Designing a minibinder against an Rrf2 family protein

The target is an Rrf2 family protein from Alphaproteobacteria, or possibly one domain of it: MLKVNKLTDYAVVVLCDLLRGDRLRSAADLSQSSGVPLPTVSKILKQLARTGILQSARGVNGGYGFGRPPAEISMAEVIEALEGPIAVTGCVEDSGESCEFIHQCPMSGHWNAVNVAIRQSLDGVRLIEMLPEARFMDPDDLNRVIAERHAAAMQA

The starting design is a minibinder of 67 residues: GETEKEYYLREAKRVAKEIRRGFLKEARRYAKKPGKLTISGFILYRKLAVNVARGIIKNAKKRLEKQ

The two are predicted to dock like this:
């Protein structure tokens, strides 16, 4: 099964809070609004900034914002930024058997297909779809509102 | 008995079912959490449960068509 940890769970909450705003946000602000502990928020923000999903700026109006248009960010990218390459269980768990003997390890081909399907599925899920309110919005309106918020945040 | 192709498809369906069940279990876990984490986790794992199970079966059928 997919090994998504609590860090990613918290990251989705924090990123949803960031999606709702139109300004750069500090780790302290995001901790307060999300309810996620400050050390955890700081870790999430730093890791996502290293990948370019987020960016940071210093100064009075500084903080964290999205480093790319948020509508272009997939859940696969978020998970990989926080946990590394997406994989559940590989055929390594059958390491006592040679992969050349398909009859001895009927699942070896399946684990590769499972990992591909998981990666493709997560890549097809946009971060903005994690917003609870997205379910009640026209997709074009959602894209426009999110783009406007991002542009406003970048003006600072 | 069962042909190699039938066995492969049956096992692909079994794996897809187990993965879907696991993701739905995670979704139920988030349904018990208070606040924003409940909604975000529920959305994520519900989408994974549906999409991944379908993807596994689709990929297995596609591989059998190539043989």
């Amino acid at each position: 099964m997919l090994k998504v940890n609590k860090l990613t769970d918290y990251a989705v909450v924090v990123l949803c809070d960031l999606l709702r705003g139109d300004r750069l946000r500090s780790a302290a602000d995001l901790s307060q609004s999300s309810g996620v502990p400050l050390p955890t928020v700081s870790k999430i923000l730093k890791q996502l900034a290293r990948t370019g999903i987020l960016q940071s700026a210093r100064g009075v109006n500084g903080g964290y914002g999205f480093g790319r248009p948020p509508a272009e960010i997939s859940m696969a990218e978020v998970i990989e930024a926080l946990e590394g390459p997406i994989a559940v269980t590989g055929c390594v768990e059958d390491s006592g058997e040679s992969c050349e003997f398909i009859h001895q390890c009927p699942m070896s081909g399946h684990w590769n297909a499972v990992n591909v399907a998981i990666r493709q599925s997560l890549d097809g899920v946009r971060l903005i779809e994690m917003l609870p309110e997205a379910r009640f919005m026209d997709p074009d309106d959602l894209n426009r509102v999110i783009a406007e918020r991002h542009a406003a945040a970048m003006q600072a | 008995g069962e042909t190699e192709k039938e066995y492969y498809l049956r096992e692909a369906k079994r794996v897809a079912k187990e993965i879907r069940r696991g993701f739905l279990k995670e979704a139920r876990r988030y349904a018990k959490k208070p606040g924003k984490l409940t909604i975000s986790g529920f959305i994520l794992y519900r989408k994974l449960a549906v999409n991944v199970a379908r993807g596994i079966i689709k990929n297995a059928k596609k591989r059998l068509e190539k043989q």

All structures and outcomes here come from computation, not from laboratory measurement.

The site is largely helical. It combines hydrophobic target residues, including Leu2, Val12, Ile118, Leu122 and Met130, with polar ones such as Asp9, Gln120 and Glu129. The binder lays its second helix along this surface, while its first helix reaches the target's N-terminus and the region around Met107. Each mutant is made from the best design so far, called the baseline, and compared with it.

What happens if binder glycine 55, in the second helix, changes to glutamine?

Result: Predicted binding is much stronger, and the mutant becomes the baseline. Glycine only grazes the target's Ala117, whereas glutamine rests against Ala117 and Gln120 and hydrogen bonds to the latter. Binder Asn59 also gains a hydrogen bond to target Gln120, although binder Ile56 leaves target Val114. The new side chain probably fills vacant space beside a polar partner.

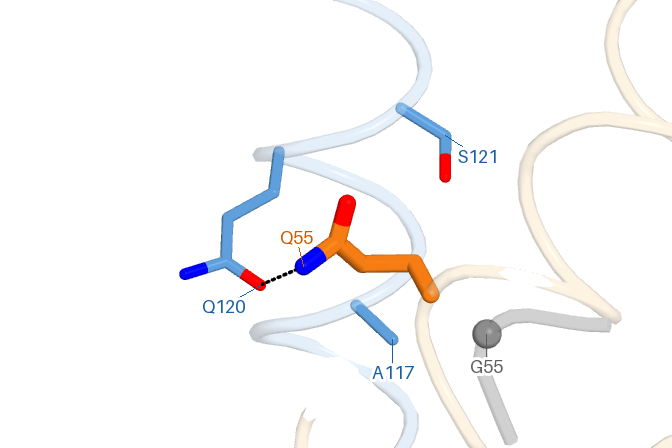
Glycine 55 to glutamine, with the old residue in gray, the new side chain in orange, and target Ala117, Gln120 and Ser121 in blue. Only one of the repeated predictions is pictured each time, with dashes for its possible hydrogen bonds; the discussion ignores those that don't recur across predictions.

What about glutamate 18 to aspartate in the binder's first helix, together with leucine 44 to isoleucine in its second?

Result: The predicted effect is strongly negative, so the baseline stays. Position 18 has no steady target contact in either form. Leu44 touches the target's Met75 and Met130, but isoleucine keeps only Met130. Branching nearer the backbone may suit this spot poorly, though the two edits are not tested separately.

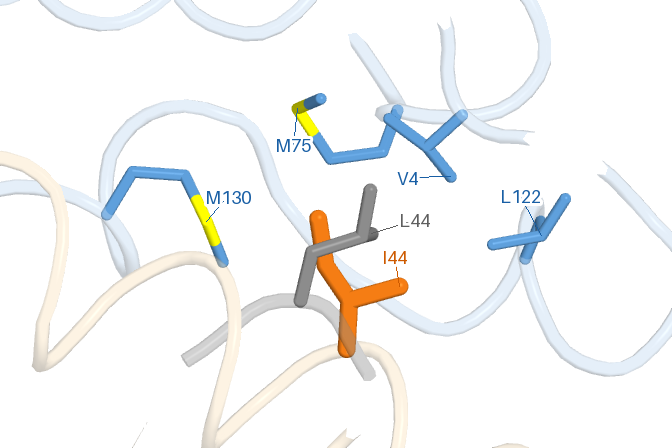
Leucine 44 to isoleucine, with target Val4, Met75, Leu122 and Met130.

How does the binder fare with arginine 21 to threonine in the first helix and isoleucine 43 to leucine in the second?

Result: The pair is predicted to impair binding and is dropped. Neither residue at 21 steadily touches the target. Leu43 retains the contact with target Met130 and adds Arg135, so the contacts do not explain the loss.

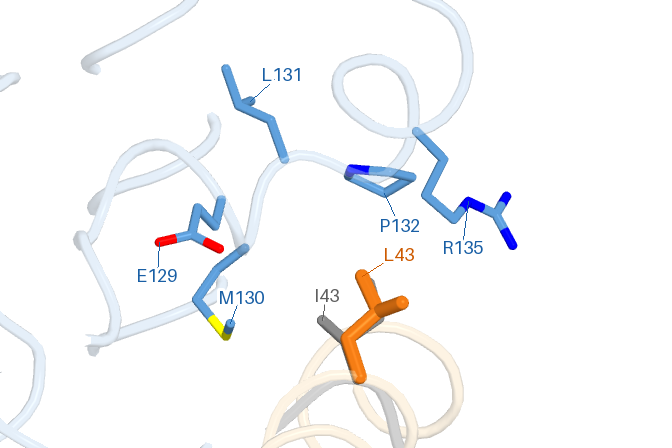
Isoleucine 43 to leucine, near target Met130, Pro132 and Arg135.

Suppose the second helix takes leucine 37 to alanine and tyrosine 45 to tryptophan. Which way does that go?

Result: Predicted binding is weaker, and neither edit is kept. Leu37 lies against the target's Asp9 and Tyr10, while alanine hardly reaches the surface. Trp45 leans on target Leu2 and Val4 but lacks the hydrogen bonds that tyrosine makes to their backbone. Either loss could be responsible.

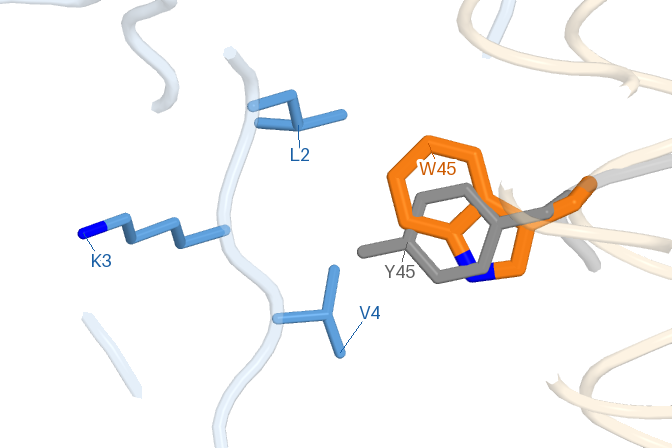
Tyrosine 45 to tryptophan, beside target Leu2, Lys3 and Val4.

And if the same helix takes leucine 37 to threonine and serine 40 to valine?

Result: The predicted effect is positive, and both edits enter the baseline. Thr37 still contacts the target's Asp9 and Tyr10, and Val40, like serine, meets target Val12. Threonine may suit its partly polar neighbors, and valine its hydrophobic one, but the credit cannot be divided.

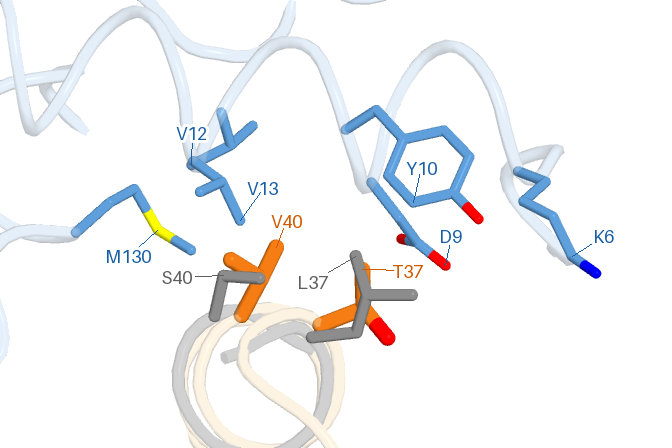
Leucine 37 to threonine and serine 40 to valine, with target Lys6, Asp9, Tyr10 and Val12.

What follows from changing tyrosine 30 to histidine in the binder's first helix?

Result: This edit is predicted to impair binding and is set aside. Tyr30 sits against the target's Asp9 and hydrogen bonds to it, whereas histidine only brushes it. The shorter side chain probably cannot bring a donor close enough to the carboxylate.

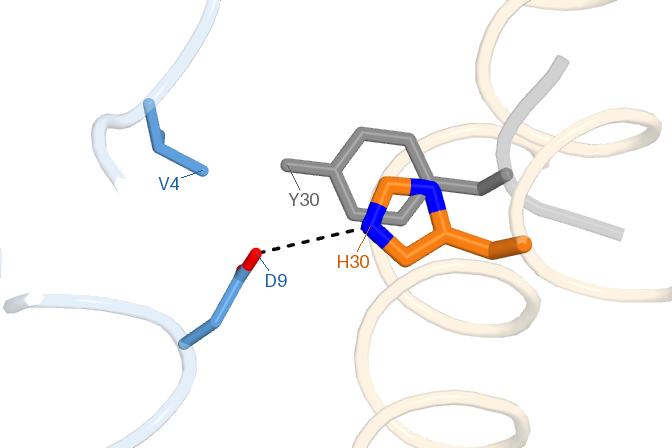
Tyrosine 30 to histidine, with target Val4 and Asp9.

In the second helix, what would you expect from asparagine 51 to lysine?

Result: Predicted binding is stronger, so Lys51 is carried forward. The backbone hydrogen bond from this position to target Ser121 persists, and lysine adds contact with target Val125. No salt bridge appears, which suggests that lysine's long hydrocarbon stem supplies the benefit.

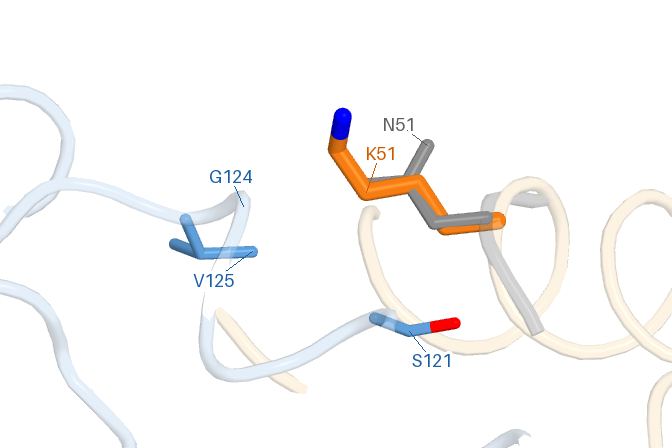
Asparagine 51 to lysine, near target Ser121, Gly124 and Val125.

What if that helix receives both lysine 47 to isoleucine and valine 52 to tyrosine?

Result: The predicted effect is strongly negative, and the baseline stands. There, Lys47 forms a salt bridge with target Glu129, and Val52 nestles against target Ala117 and Ile118. The mutant cannot be placed reliably on the target, so its contacts are unknown. A lost charge pair and crowding by the ring are both plausible causes.

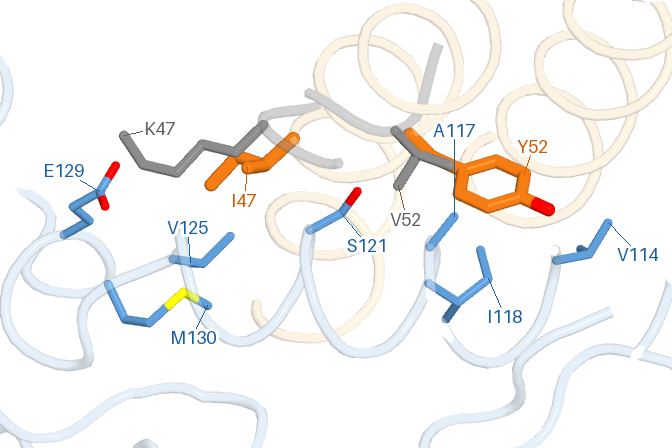
Lysine 47 to isoleucine and valine 52 to tyrosine, with target Ala117, Ile118, Glu129 and Met130.

How does binder lysine 47 to arginine turn out?

Result: Predicted binding is weaker, and lysine stays. Arginine preserves the salt bridge with the target's Glu129 but gives up lysine's close fit against Glu129 and Met130. Positive charge alone seems insufficient here, since the shape of the side chain appears to count too.

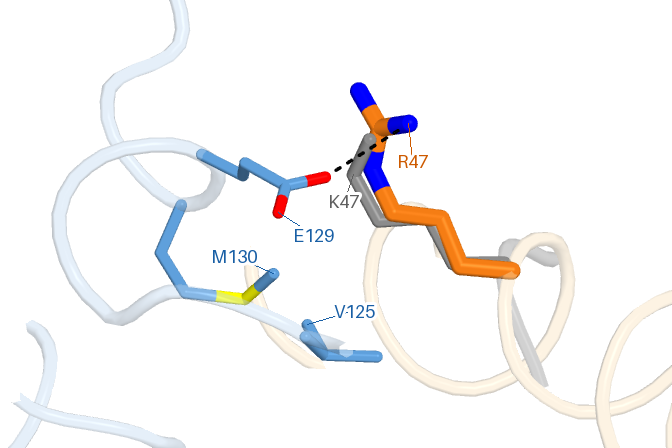
Lysine 47 to arginine, beside target Val125, Glu129 and Met130.

Further along the second helix, what does asparagine 59 to glutamine do?

Result: It is predicted to impair binding greatly and is not kept. Both amides hydrogen bond to target Gln120, but in the mutant, binder Gln55 no longer rests against that residue. The extra methylene may disturb their shared arrangement, although so small a contact change hardly explains so large an effect.

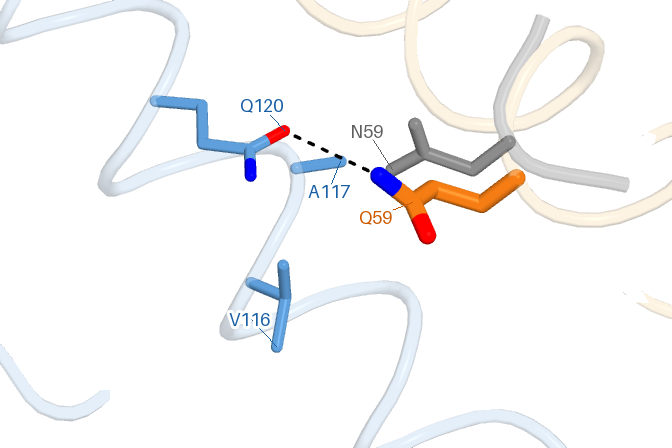
Asparagine 59 to glutamine, with target Val116, Ala117 and Gln120.

What is the effect of changing binder isoleucine 43 to glutamate?

Result: Predicted binding is much weaker, and isoleucine remains. Glutamate gains a salt bridge to the target's Arg135 but abandons isoleucine's contacts with Met130 and Pro132. Binder Val15 also loses target Met107. A charge pair must compete with water, and this one apparently cannot repay the lost hydrophobic contact.

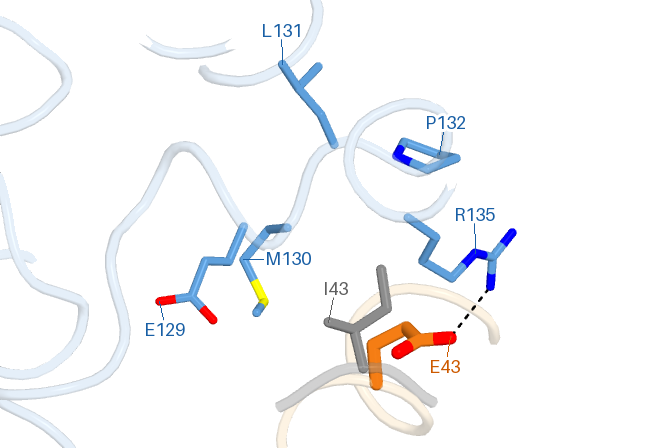
Isoleucine 43 to glutamate, near target Glu129, Met130, Pro132 and Arg135.

Where does binder glutamine 55 to leucine lead?

Result: The predicted effect is negative, so the baseline keeps glutamine. Leucine shifts from the target's Ala117 and Gln120 to Gln120 and Ser121, and the backbone hydrogen bond from binder Lys51 to target Ser121 disappears. Taken with the glycine comparison, this suggests that the position benefits from both reach and a polar tip.

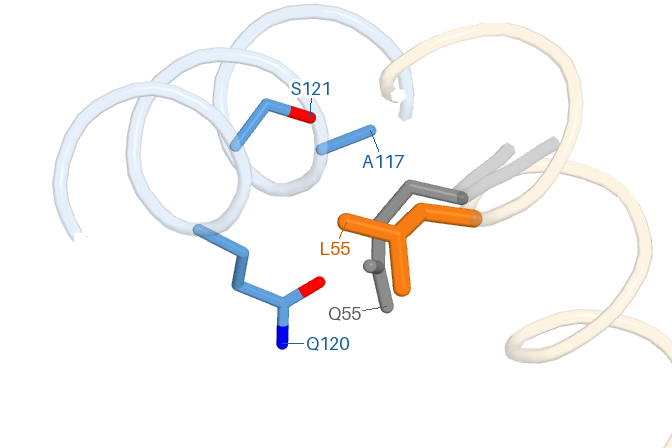
Glutamine 55 to leucine, with target Ala117, Gln120 and Ser121.

What would you predict for binder leucine 44 to tryptophan?

Result: The edit is predicted to impair binding severely and is discarded. Tryptophan keeps leucine's target partners, Met75, Leu122 and Met130, and adds Val4 and Ile79. Meanwhile, binder Tyr45 loses its hydrogen bond to the backbone of target Leu2. The large ring may crowd the site and displace its neighbor, so touching more residues need not mean fitting better.

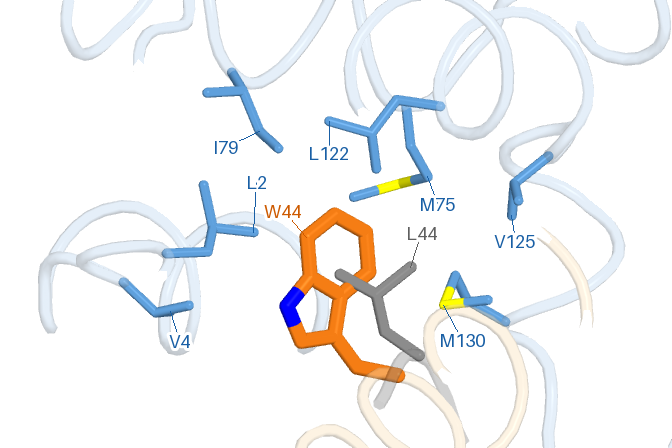
Leucine 44 to tryptophan, among target Val4, Met75, Ile79, Leu122 and Met130.

How about isoleucine 39 to leucine, early in the second helix?

Result: Predicted binding is essentially unchanged, and the baseline retains isoleucine. The side chain moves from the target's Val12 to Pro132, apparently trading one hydrophobic contact for another of similar worth.

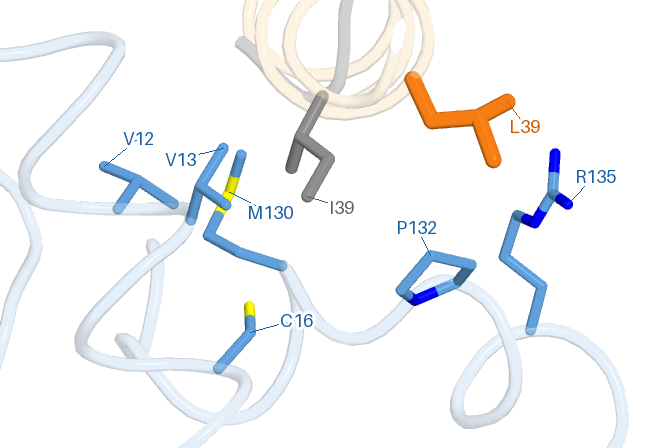
Isoleucine 39 to leucine, with target Val12, Val13, Met130 and Pro132.

What happens when the binder combines tyrosine 30 to lysine with lysine 47 to tyrosine?

Result: The predicted effect is strongly negative, and both edits are dropped. They remove the side chains that hydrogen bond to target Asp9 and pair with target Glu129. No dependable arrangement of the complex emerges, so we cannot say what the replacements touch or which does more harm.

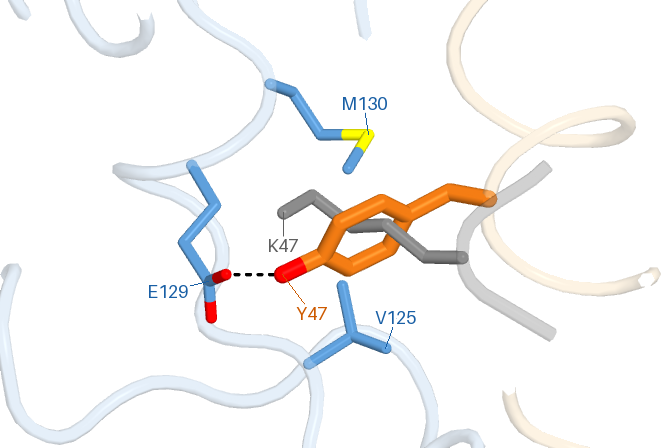
Lysine 47 to tyrosine, with target Val125, Glu129 and Met130.

In the first helix, what comes of phenylalanine 23 to methionine?

Result: Predicted binding is far weaker, so phenylalanine stays. Its ring touches the target's Met1, Leu2 and Ile118, linking the N-terminus to a helix distant in sequence. Methionine loses Leu2, and binder Val15 parts from target Met107. A flexible chain probably cannot cover this patch as a broad, rigid ring does.

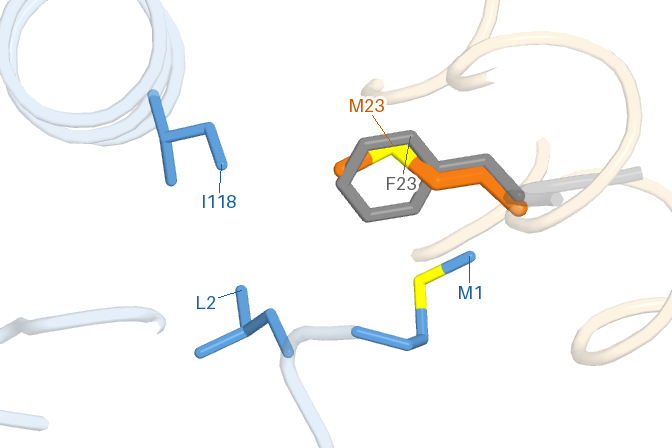
Phenylalanine 23 to methionine, beside target Met1, Leu2 and Ile118.

Now take isoleucine 19 to valine in the first helix and glycine 41 to lysine in the second. How does this mutant compare?

Result: The pair is predicted to improve binding and joins the baseline. Val19 keeps isoleucine's contact with target Val114. Where Gly41 has no steady partner, lysine lies along the target's Val4 and Asp9, hydrogen bonding to the Val4 backbone and forming a salt bridge with Asp9. In exchange, binder Tyr45 loses its bond to target Val4, and binder Leu44 loses target Met75. Lysine's new interactions are a plausible explanation, but no mutant isolates them.

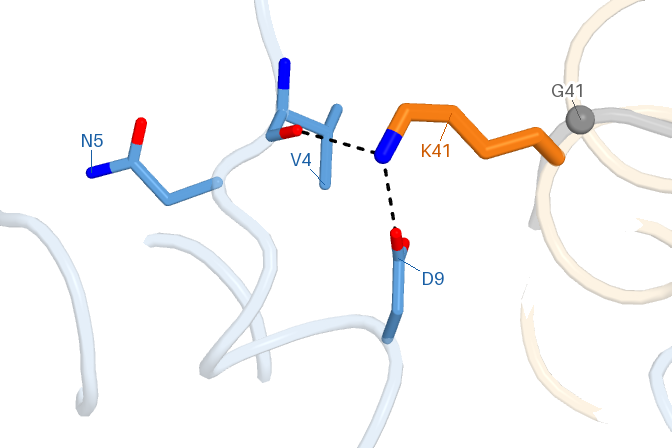
Glycine 41 to lysine, with target Val4, Asn5 and Asp9.

What does a charge reversal in the first helix, arginine 29 to glutamate, bring?

Result: The predicted effect is about neutral, and arginine is retained. Neither side chain has a steady target contact, which probably explains the tolerance. Binder Glu11 picks up a contact with target His110 and binder Lys47 loses one with target Val125, with little net consequence.

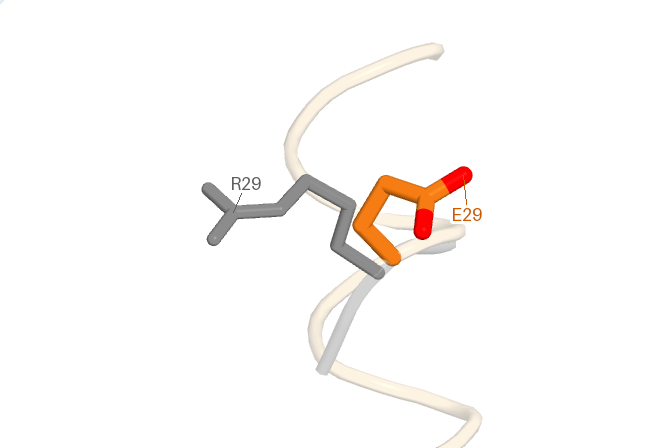
Arginine 29 to glutamate, with no target residue close enough to be drawn.

What about phenylalanine 42 to tyrosine in the second helix?

Result: Predicted binding stays about the same, and the edit is not adopted. Either ring only skims the target's Arg135, and the added hydroxyl finds no steady partner on the target.

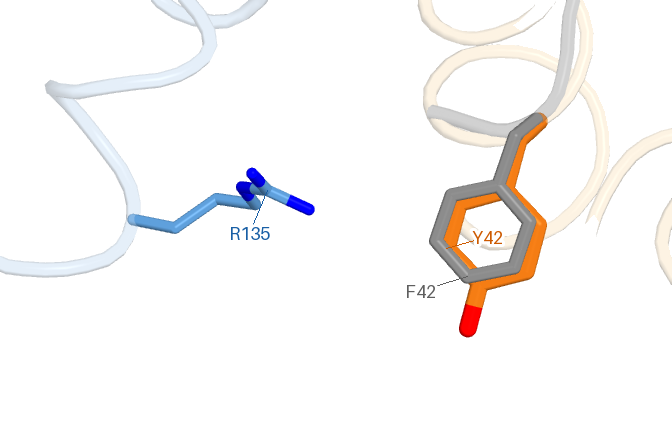
Phenylalanine 42 to tyrosine, near target Arg135.

The best design overall carries isoleucine 19 to valine, leucine 37 to threonine, serine 40 to valine, glycine 41 to lysine, asparagine 51 to lysine and glycine 55 to glutamine. Its predicted binding is much stronger than that of the starting design, and its interface is modelled with confidence.

Its sequence is: GETEKEYYLREAKRVAKEVRRGFLKEARRYAKKPGKTTIVKFILYRKLAVKVARQIIKNAKKRLEKQ

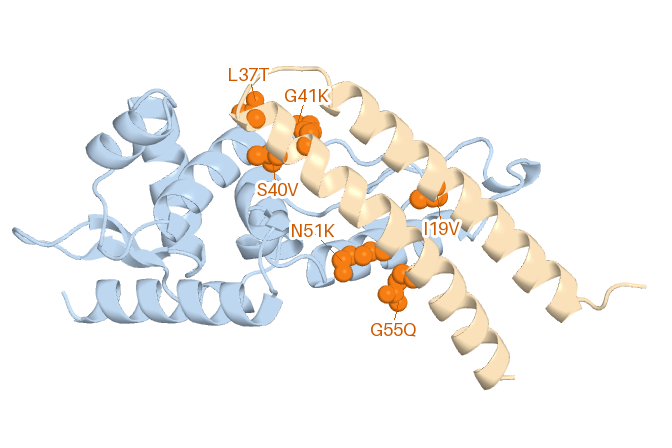
The whole final complex, with the target in pale blue, the binder in pale orange and the side chains that differ from the start as orange spheres.

So what does this target want from a binder? The predictions favor a hydrophobic center with closely matched shapes: binder Phe23 against target Met1, Leu2 and Ile118, binder Ile43 against target Met130 and Pro132, and binder Leu44 against target Met130. Binder Leu48 and Val52 continue this surface over target Leu122 and Ile118.

Around that center, they favor polar side chains of suitable length. Binder Gln55 and Asn59 offer amides to target Gln120, binder Lys47 pairs with target Glu129, and binder Lys51 rests on target Val125. Near the target's N-terminus, the favored design has a small polar Thr37, a hydrophobic Val40, a positive Lys41 and a hydrogen-bonding Tyr45, though the evidence for each comes from paired edits. Tyrosine is preferred to histidine at binder position 30, even though it is not among the final design's steady contacts.

The predictions disfavor a bulky ring at binder position 44, an acid at 43, methionine at 23 and leucine at 55, as well as seemingly mild swaps to arginine at 47 or glutamine at 59. Positions 29, 39 and 42 tolerate the edits tried. Broadly, they favor adding contacts where the binder leaves room, while preserving the fit of its hydrophobic center.